Biochemist: The target is a bacterial DNA-directed DNA polymerase family A palm domain-containing protein.

Target sequence: MQTLSIDIETYSDVNLSKCGVYKYAESPDFEILLFGYSADGSEVTVIDLAQGEHLPQKIIDALTDDTVIKWAFNANFERVCLSRYLRDLGVSLDPFHDNHPLSTECARFLNPESWRCSMVWAATMGLPLSLEGVGAVLGLEKQKLTEGKDLIKYFSVPCAPTKANGGRTRNHPFHAPDKWEAFKKI

Starting minibinder sequence: GRYFSEADEAYARQQLISYHRRYQYYLKTGQYEEAFRVEEAFDRFIMSPFFQKVFFGIDDEDYWLLFR

Here is the predicted structure of the unmutated complex.
């Protein structure tokens, strides 16, 4: 395996835009819900982590293999979130980042040198958003962004407690199975 | 709908490239506190209303949900 393209869906009660990705992924309530990948340009595979599916060992090995180039839209988001996920699985991470300023809990992180940000590379190449990798994906998602945004908000951020929802502050797949099936396809 | 000029797009591209180059430099030279500060600045920039309008054409408070 030479390359791995990654797209994840997550939940956290921490506001990403206000607190940053490290605090977002540190939350005790943080969870990776869906793991989408393509190895060496293959067809996309989606792993439903929230419903008990598991990452294949070959994918776990690729995540920790610095010779495999990992591609993601905003690579630091995936890197930080997957670092927390792999630590929870008991996977040994590269100590290269032991001295990271936010590592107050001695957390280890995946090595950023094997990660590539599709957004940065599209900017470097001068590519329009609607025609190439990052831009084509986001351009195709403009219509789905309205529907996808509602689904992301439903599963990925806290909800208000109400009498109708029994006072819950988080929506799980079993609360809305039809929405979950749509969510897996965005 | 377009929310930006060609000059705004060029500025946004230049900023992304500049953040990336500085981040890589600090990582490679073992300056991890400096690399972290650049990473934070990059994250704030891409989550800003300006960048969201320029790169995604989105004029919406919940634009940060798109960073995954």
């Amino acid at each position: 395996m030479q390359t791995l393209s990654i797209d994840i869906e997550t939940y956290s009660d921490v506001n990403l835009s206000k607190c940053g990705v490290y605090k977002y992924a540190e939350s005790p309530d943080f969870e990776i819900l869906l793991f989408g990948y393509s190895a060496d340009g293959s067809e996309v595979t989606v792993i439903d982590l929230a419903q008990g599916e598991h990452l294949p060992q070959k994918i776990i090995d690729a995540l920790t293999d610095d010779t495999v180039i990992k591609w993601a839209f905003n690579a630091n988001f995936e890197r930080v979130c997957l670092s927390r996920y792999l630590r929870d699985l008991g996977v040994s991470l590269d100590p290269f980042h032991d001295n990271h300023p936010l590592s107050t809990e001695c957390a280890r992180f995946l090595n950023p040198e094997s990660w590539r940000c599709s957004m940065v590379w599209a900017a470097t190449m001068g590519l329009p958003l609607s025609l190439e990798g990052v831009g084509a994906v986001l351009g195709l998602e403009k219509q789905k962004l309205t529907e996808g945004k509602d689904l992301i908000k439903y599963f990925s951020v806290p909800c208000a407690p109400t009498k109708a929802n029994g006072g819950r502050t988080r929506n799980h797949p079993f609360h809305a199975p039809d929405k979950w099936e749509a969510f897996k396809k965005i | 709908g377009r929310y930006f000029s060609e000059a705004d797009e060029a500025y946004a591209r230049q900023q992304l490239i500049s953040y990336h180059r500085r981040y890589q430099y600090y990582l490679k030279t073992g300056q991890y506190e400096e690399a972290f500060r650049v990473e934070e600045a990059f994250d704030r920039f891409i989550m800003s209303p300006f960048f969201q309008k320029v790169f995604f054409g989105i004029d919406d408070e919940d634009y940060w949900l798109l960073f995954r």

All structures and binding effects here are computed rather than measured.

The first mutant is E33→D + F55→Q. Binder E33 grazes target P101, while F55 rests against target M119 and L129. Should this be considered a gain-of-binding mutant?

Structural biologist: No, it is predicted to lose a great deal of binding, and no reliable pose emerges. Putting polar glutamine on a hydrophobic patch may be costly, but the two effects can't be separated.

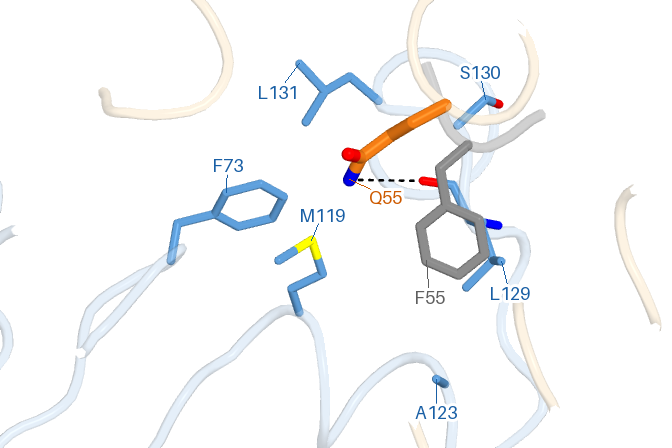
F55→Q near target M119 and L129, with the old side chain gray, the new one orange and target residues blue. The close-ups each come from a single predicted structure, whose polar contacts are dashed; the description keeps to bonds found in a majority of the models.

Biochemist: Binder L16 and I17 both meet target A123, and I17 also reaches target T124. Is L16→F + I17→R an upgrade?

Structural biologist: No, a steep predicted downgrade. The binder can't be placed with confidence. These small target residues may leave little room for a ring or a long, charged side chain.

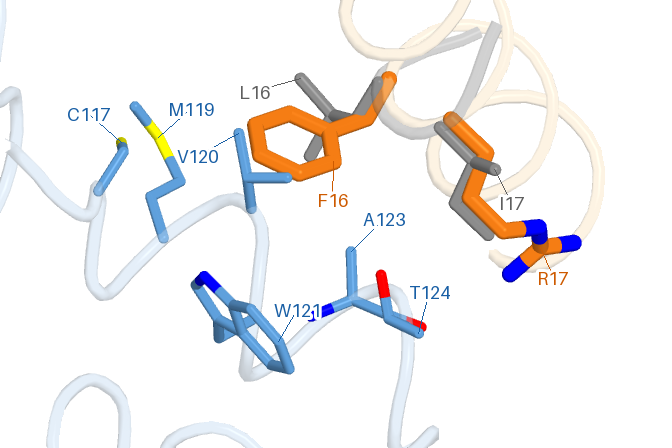
L16→F + I17→R, overlaid on the earlier pose, beside target A123 and T124.

Biochemist: In the binder's second helix, Y32 touches target N99, and F36 lies against target Y22, H100, P101 and L102. Verdict on Y32→T + F36→T?

Structural biologist: Highly detrimental, as modelled. T32 has no consistent partner, and T36 keeps only target H100 and P101. Threonine is probably too short to cover the surface the rings reach.

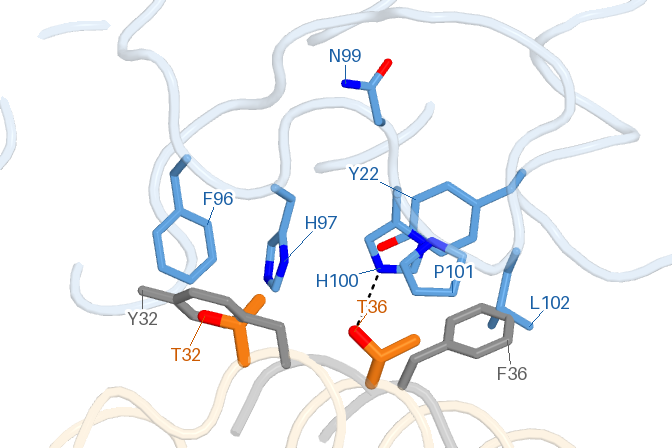
Y32→T + F36→T with target Y22, N99, H100, P101 and L102.

Biochemist: Binder H20 contacts target V120, while D62 lies against target K149 and forms a salt bridge with K153. Does H20→M + D62→T gain binding?

Structural biologist: No, predicted binding falls sharply, with no dependable pose to inspect. Removing a negative charge beside the target's lysines is one plausible cause.

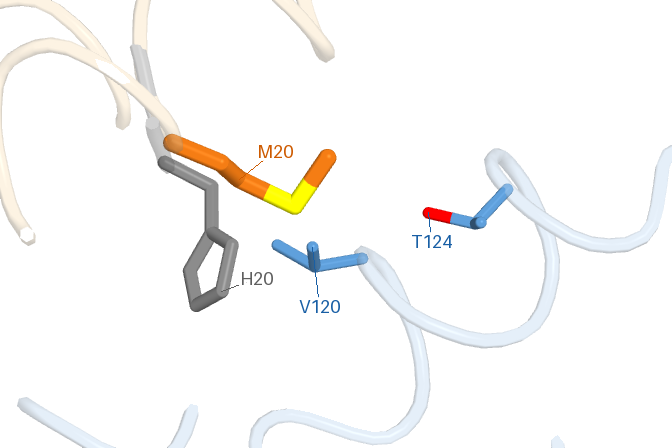
H20→M, overlaid on the earlier pose, near target V120 and T124.

Biochemist: Binder L16 sits on target A123, and binder D60 pairs with target K149. Is L16→Y + D60→G an upgrade?

Structural biologist: No, a major downgrade in the prediction, and the placement is uncertain. Glycine can't make the salt bridge, and tyrosine, like phenylalanine earlier, may be too bulky at position 16.

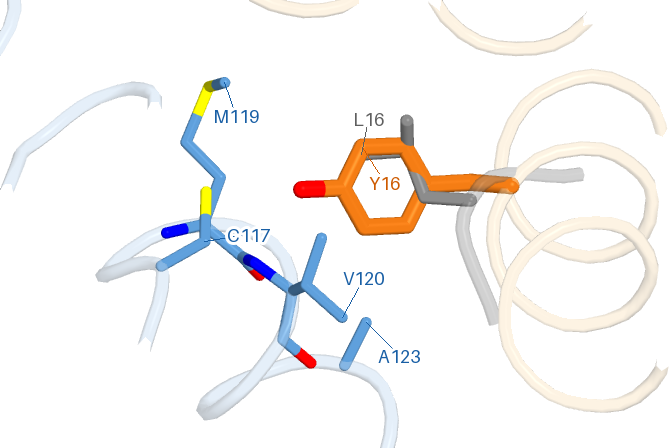
L16→Y beside target M119, V120 and A123.

Biochemist: Binder F36 covers target Y22 and H100 through L102. The terminal R68 forms a salt bridge with target E9 and touches F77 and I152. Verdict on F36→R + R68→I?

Structural biologist: Beneficial, by prediction, so this becomes the current lead. R36 keeps only target Y22, while I68 nestles among target L16, Y24, F77 and I152. Elsewhere, binder E9 gains a hydrogen bond to the backbone of target S130, I46 reaches target N74, and F55 reaches target L138. Fitting a branched hydrocarbon into a hydrophobic pocket may outweigh the lost salt bridge, though neither change is tested alone.

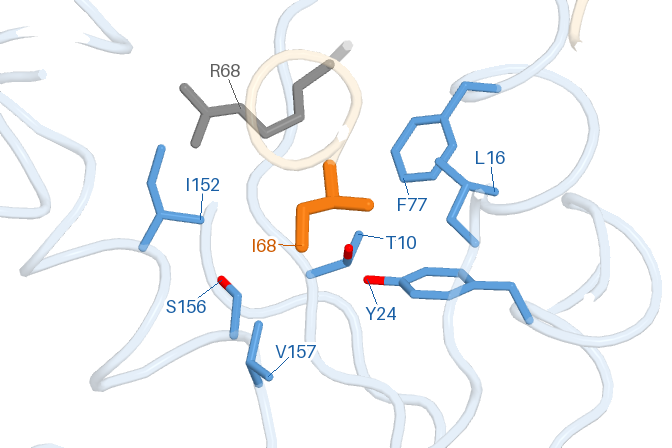
R68→I, with the old binder overlaid on the new pose, among target L16, Y24, F77 and I152.

Biochemist: In that lead, F42 leans on target V120, and D62 forms salt bridges with target K149 and K153. Should F42→D + D62→W count as a gain of binding?

Structural biologist: No, a heavy loss is predicted. The binder shifts, with D42 hydrogen-bonding to target Y22 and W62 settling on target L131. The recently gained contacts of binder E9, I46 and F55 disappear. The new partners apparently can't replace the hydrophobic contact and charge pairing given up.

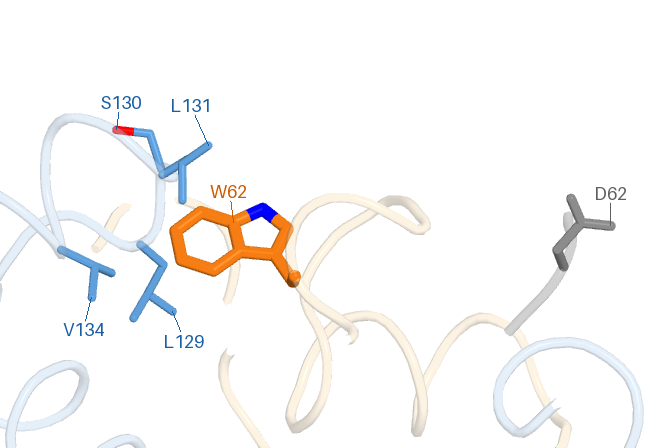
D62→W, with the old binder overlaid on the new pose, near target L129, S130 and L131.

Biochemist: Binder D43 only brushes target V21 and N74, whereas L65 presses against target I152 and K153. Is D43→L + L65→F an upgrade?

Structural biologist: No, a severe computed downgrade, without a trustworthy pose. Phenylalanine might crowd the leucine's site, or position 43 might need a polar residue, but there are no contacts to judge by.

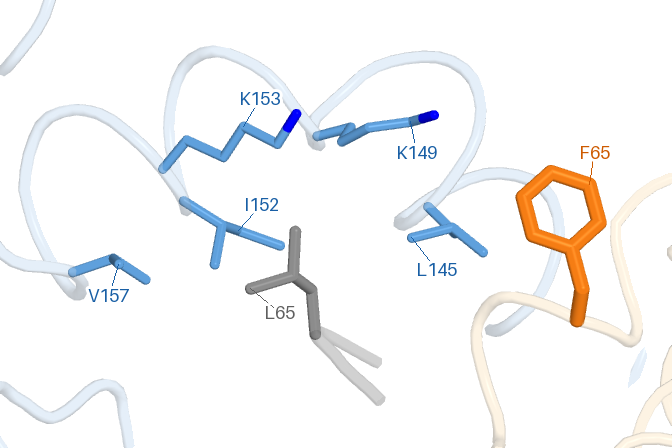
L65→F, overlaid on the earlier pose, beside target K149, I152 and K153.

Biochemist: Binder R13 lies along target A123, G126 and L129 and hydrogen-bonds to the backbone of L127. Binder F55 touches target L129 and L138. Verdict on R13→A + F55→M?

Structural biologist: Predicted to be beneficial, and both changes join the current lead. A13 just skims target A123 and L127, M55 keeps target L138, and binder E9 loses its hold on target L129 and S130. The contacts don't explain the gain, though flexible methionine may fit this hydrophobic surface more easily.

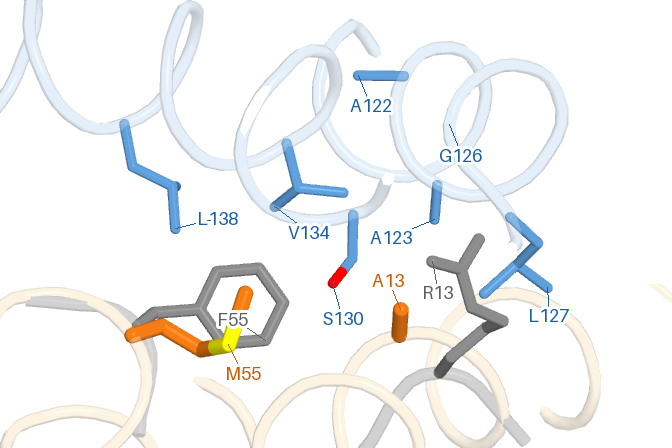
R13→A + F55→M with target A123, G126, L127 and L138.

Biochemist: Binder E9 now hardly reaches target L131, while W64 spreads across target N15, L16, S17 and V157. Does E9→R + W64→P gain binding?

Structural biologist: No, it is expected to lose binding. R9 remains peripheral, P64 retains only target S17, and binder L65 lets go of target K149. Proline lacks tryptophan's broad face and may also disturb the binder's fourth helix.

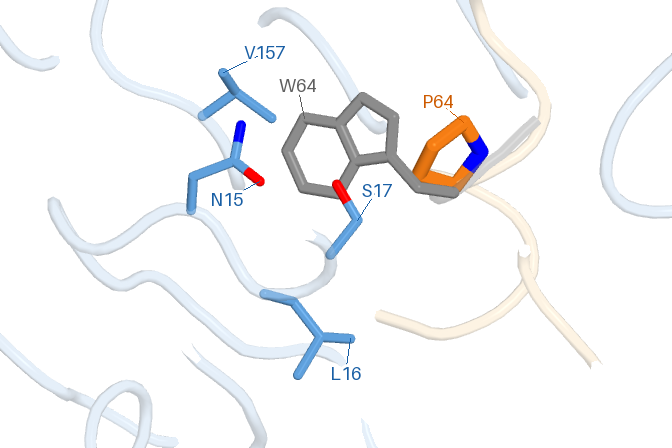
W64→P against target N15, L16, S17 and V157.

Biochemist: In that same helix, L66 contacts target F73, E141 and L145, and F67 also meets target F73. Is L66→F + F67→R an upgrade?

Structural biologist: No, a large downgrade, as modelled. The pose moves, leaving F66 faintly touching target L16, while R67 pairs with target E9 and rests on F77. Despite some new contacts elsewhere, binder D60 loses its salt bridge and W64 loses part of its footprint. The new residues seem to pull the helix out of its seat.

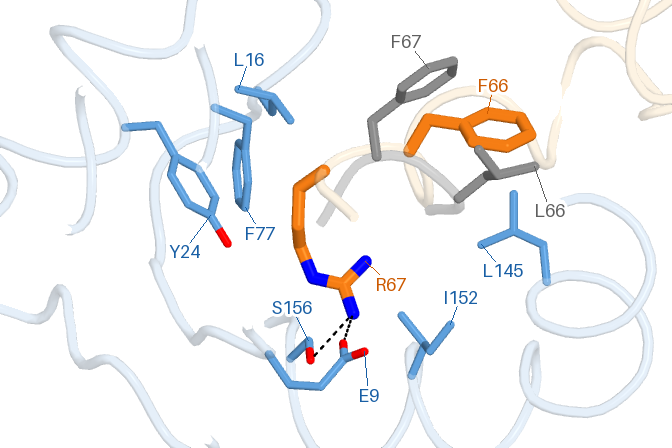
L66→F + F67→R near target E9, L16 and F77.

Biochemist: Starting again from binder L66 and F67, both against target F73, what is the verdict on L66→K + F67→Y?

Structural biologist: Strongly detrimental in the prediction. K66 forms a salt bridge with target E9 but sits close to the target's positive K144. Y67 touches target F73 and N74, and binder F56 loses its backbone hydrogen bond to target K142. Charge repulsion and lost leucine packing could both contribute.

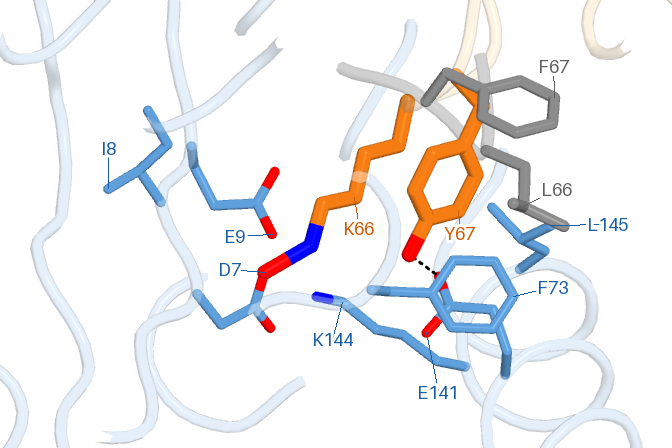
L66→K + F67→Y with target E9, F73 and K144.

Biochemist: Binder I58 lies against target K142, and I68 occupies the target pocket of L16, Y24, F77 and I152. Is I58→D + I68→R a gain-of-binding mutant?

Structural biologist: No, computed binding drops greatly. Yet D58 pairs with target K142, and R68 pairs with target E9 while hydrogen-bonding to target T10, Y24 and S156. Charged groups pay a price for shedding water, so these bonds may not compensate for the hydrophobic packing they replace.

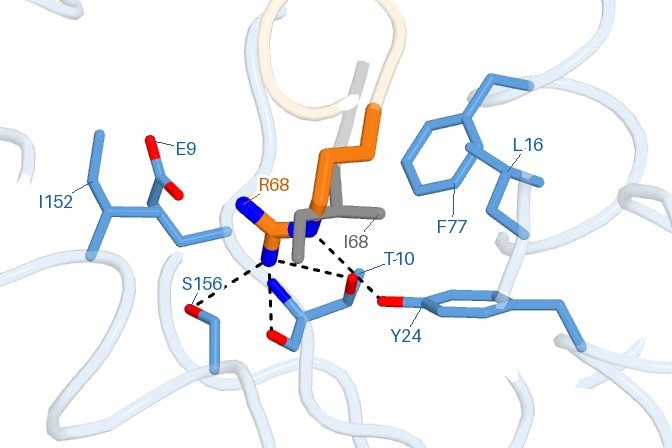
I68→R among target E9, T10, Y24, F77 and S156.

Biochemist: Binder E39 hydrogen-bonds to target Y22 and N76 and forms a salt bridge with R79. Binder M55 touches target L138. Is E39→T + M55→I an upgrade?

Structural biologist: No, a predicted downgrade. T39 merely rests against target N76, I55 scarcely reaches target V134 and L138, and binder F56 loses its backbone hydrogen bond. Both replacements probably lack reach, and threonine also lacks glutamate's charge.

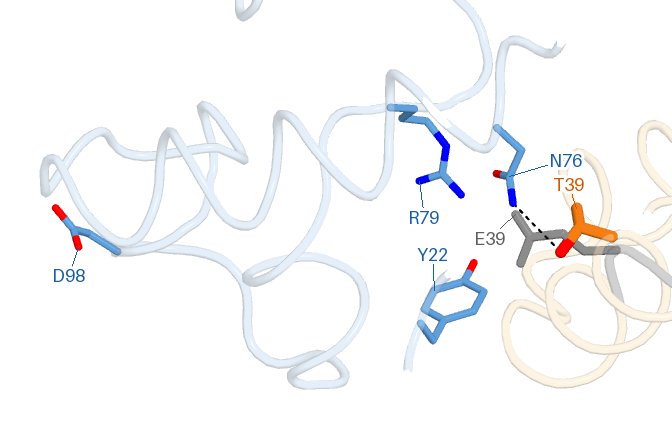
E39→T beside target Y22, N76 and R79.

Biochemist: Binder D62 pairs with target K149 and K153, and W64 covers target N15 through S17 and V157. Verdict on D62→Y + W64→L?

Structural biologist: Very detrimental, by prediction. Y62 finds no lasting contact, L64 keeps only target S17, and binder I68 slips away from target L16 and F77. Losing the charge and the large ring together likely loosens this whole end of the binder.

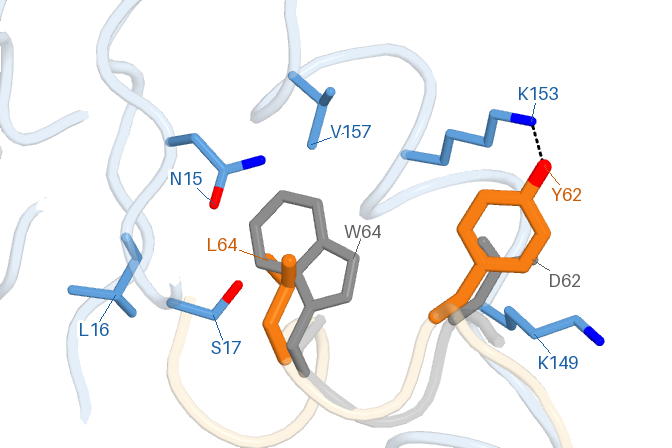
D62→Y + W64→L with target S17, K149, K153 and V157.

Biochemist: Binder E33 has no stable target partner in the current lead, and Y63 only grazes target L145. Does E33→N + Y63→M gain binding?

Structural biologist: No, a loss is predicted. Neither new residue holds the target consistently, and contacts around the fourth helix rearrange, with binder L65 trading target K149 for L145. That offers no clear explanation, so the effect may be indirect.

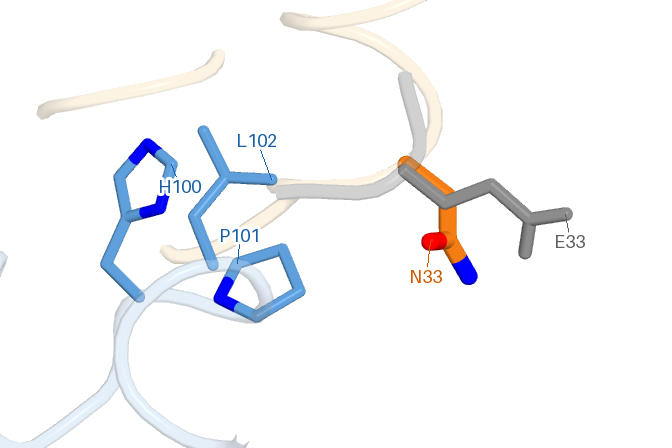
E33→N near target H100, P101 and L102.

Biochemist: With binder E33 unengaged and D62 bridging target K149 and K153, is E33→Q + D62→Y an upgrade?

Structural biologist: No, a modelled downgrade. Y62 leans on target K153, but the salt bridges are gone. Every mutant replacing D62 fares worse, which suggests that its charge matters, although each carries a second change.

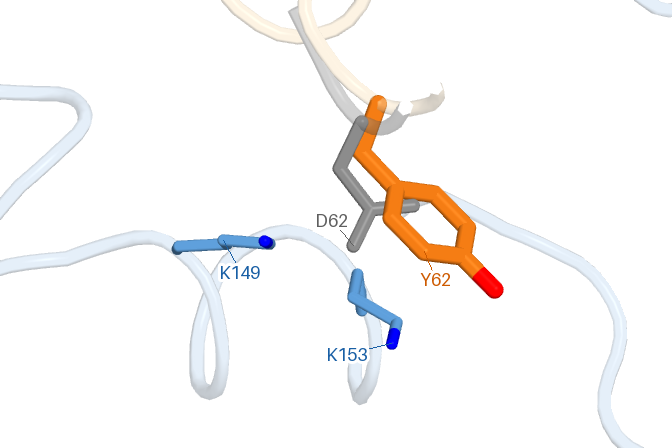
D62→Y beside target K149 and K153.

Biochemist: Binder R36 rests on target Y22, and I68 sits among target L16, Y24, F77 and I152. Verdict on R36→K + I68→F?

Structural biologist: Markedly detrimental, as computed. K36 still meets target Y22, but F68 makes only glancing contacts, including with target F73, F77 and I152. Binder Y23 also loses target P112, and W64 loses target N15. The pocket may need isoleucine's shape as well as its hydrophobicity, though lysine could share the blame.

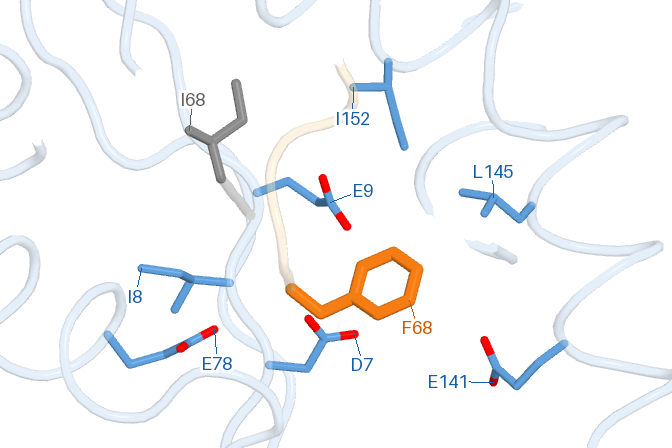
I68→F, with the old binder overlaid on the new pose, near target E9, L145 and I152.

Biochemist: Which design comes out best overall?

Structural biologist: The one carrying R13→A + F36→R + F55→M + R68→I. It is predicted to bind far better than the start, and its interface is modelled with confidence.

Final sequence: GRYFSEADEAYAAQQLISYHRRYQYYLKTGQYEEARRVEEAFDRFIMSPFFQKVMFGIDDEDYWLLFI

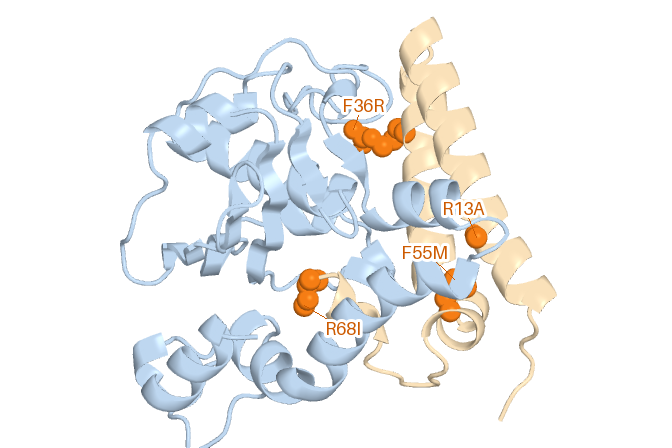
The whole final complex, with the target pale blue, the binder pale orange and side chains that differ from the start as orange spheres.

Biochemist: So what does this target want from a binder?

Structural biologist: The changes come in pairs, so preferences at single positions are inferences. The predictions favor a hydrophobic end to the binder: broad W64 over target N15 through S17, L65 against target I152, L66 and F67 on target F73, and compact, branched I68 beside target Y24 and F77.

They favor acidic residues where the target offers positive charge, with binder D60 and D62 facing target K149 and K153, and binder E39 reaching target R79, Y22 and N76. Binder L16, I17, H20, F42 and I46 cover the target helix from M119 to T124 with mostly nonpolar surface, while M55 and F56 meet target L138. Alanine at binder position 13 and arginine at 36 accompany the gains, for unclear reasons.

The predictions argue against aromatic rings at binder positions 16, 62, 65, 66 and 68, against shrinking W64 or E39, and against trading hydrophobic packing for charge, even when a new salt bridge forms.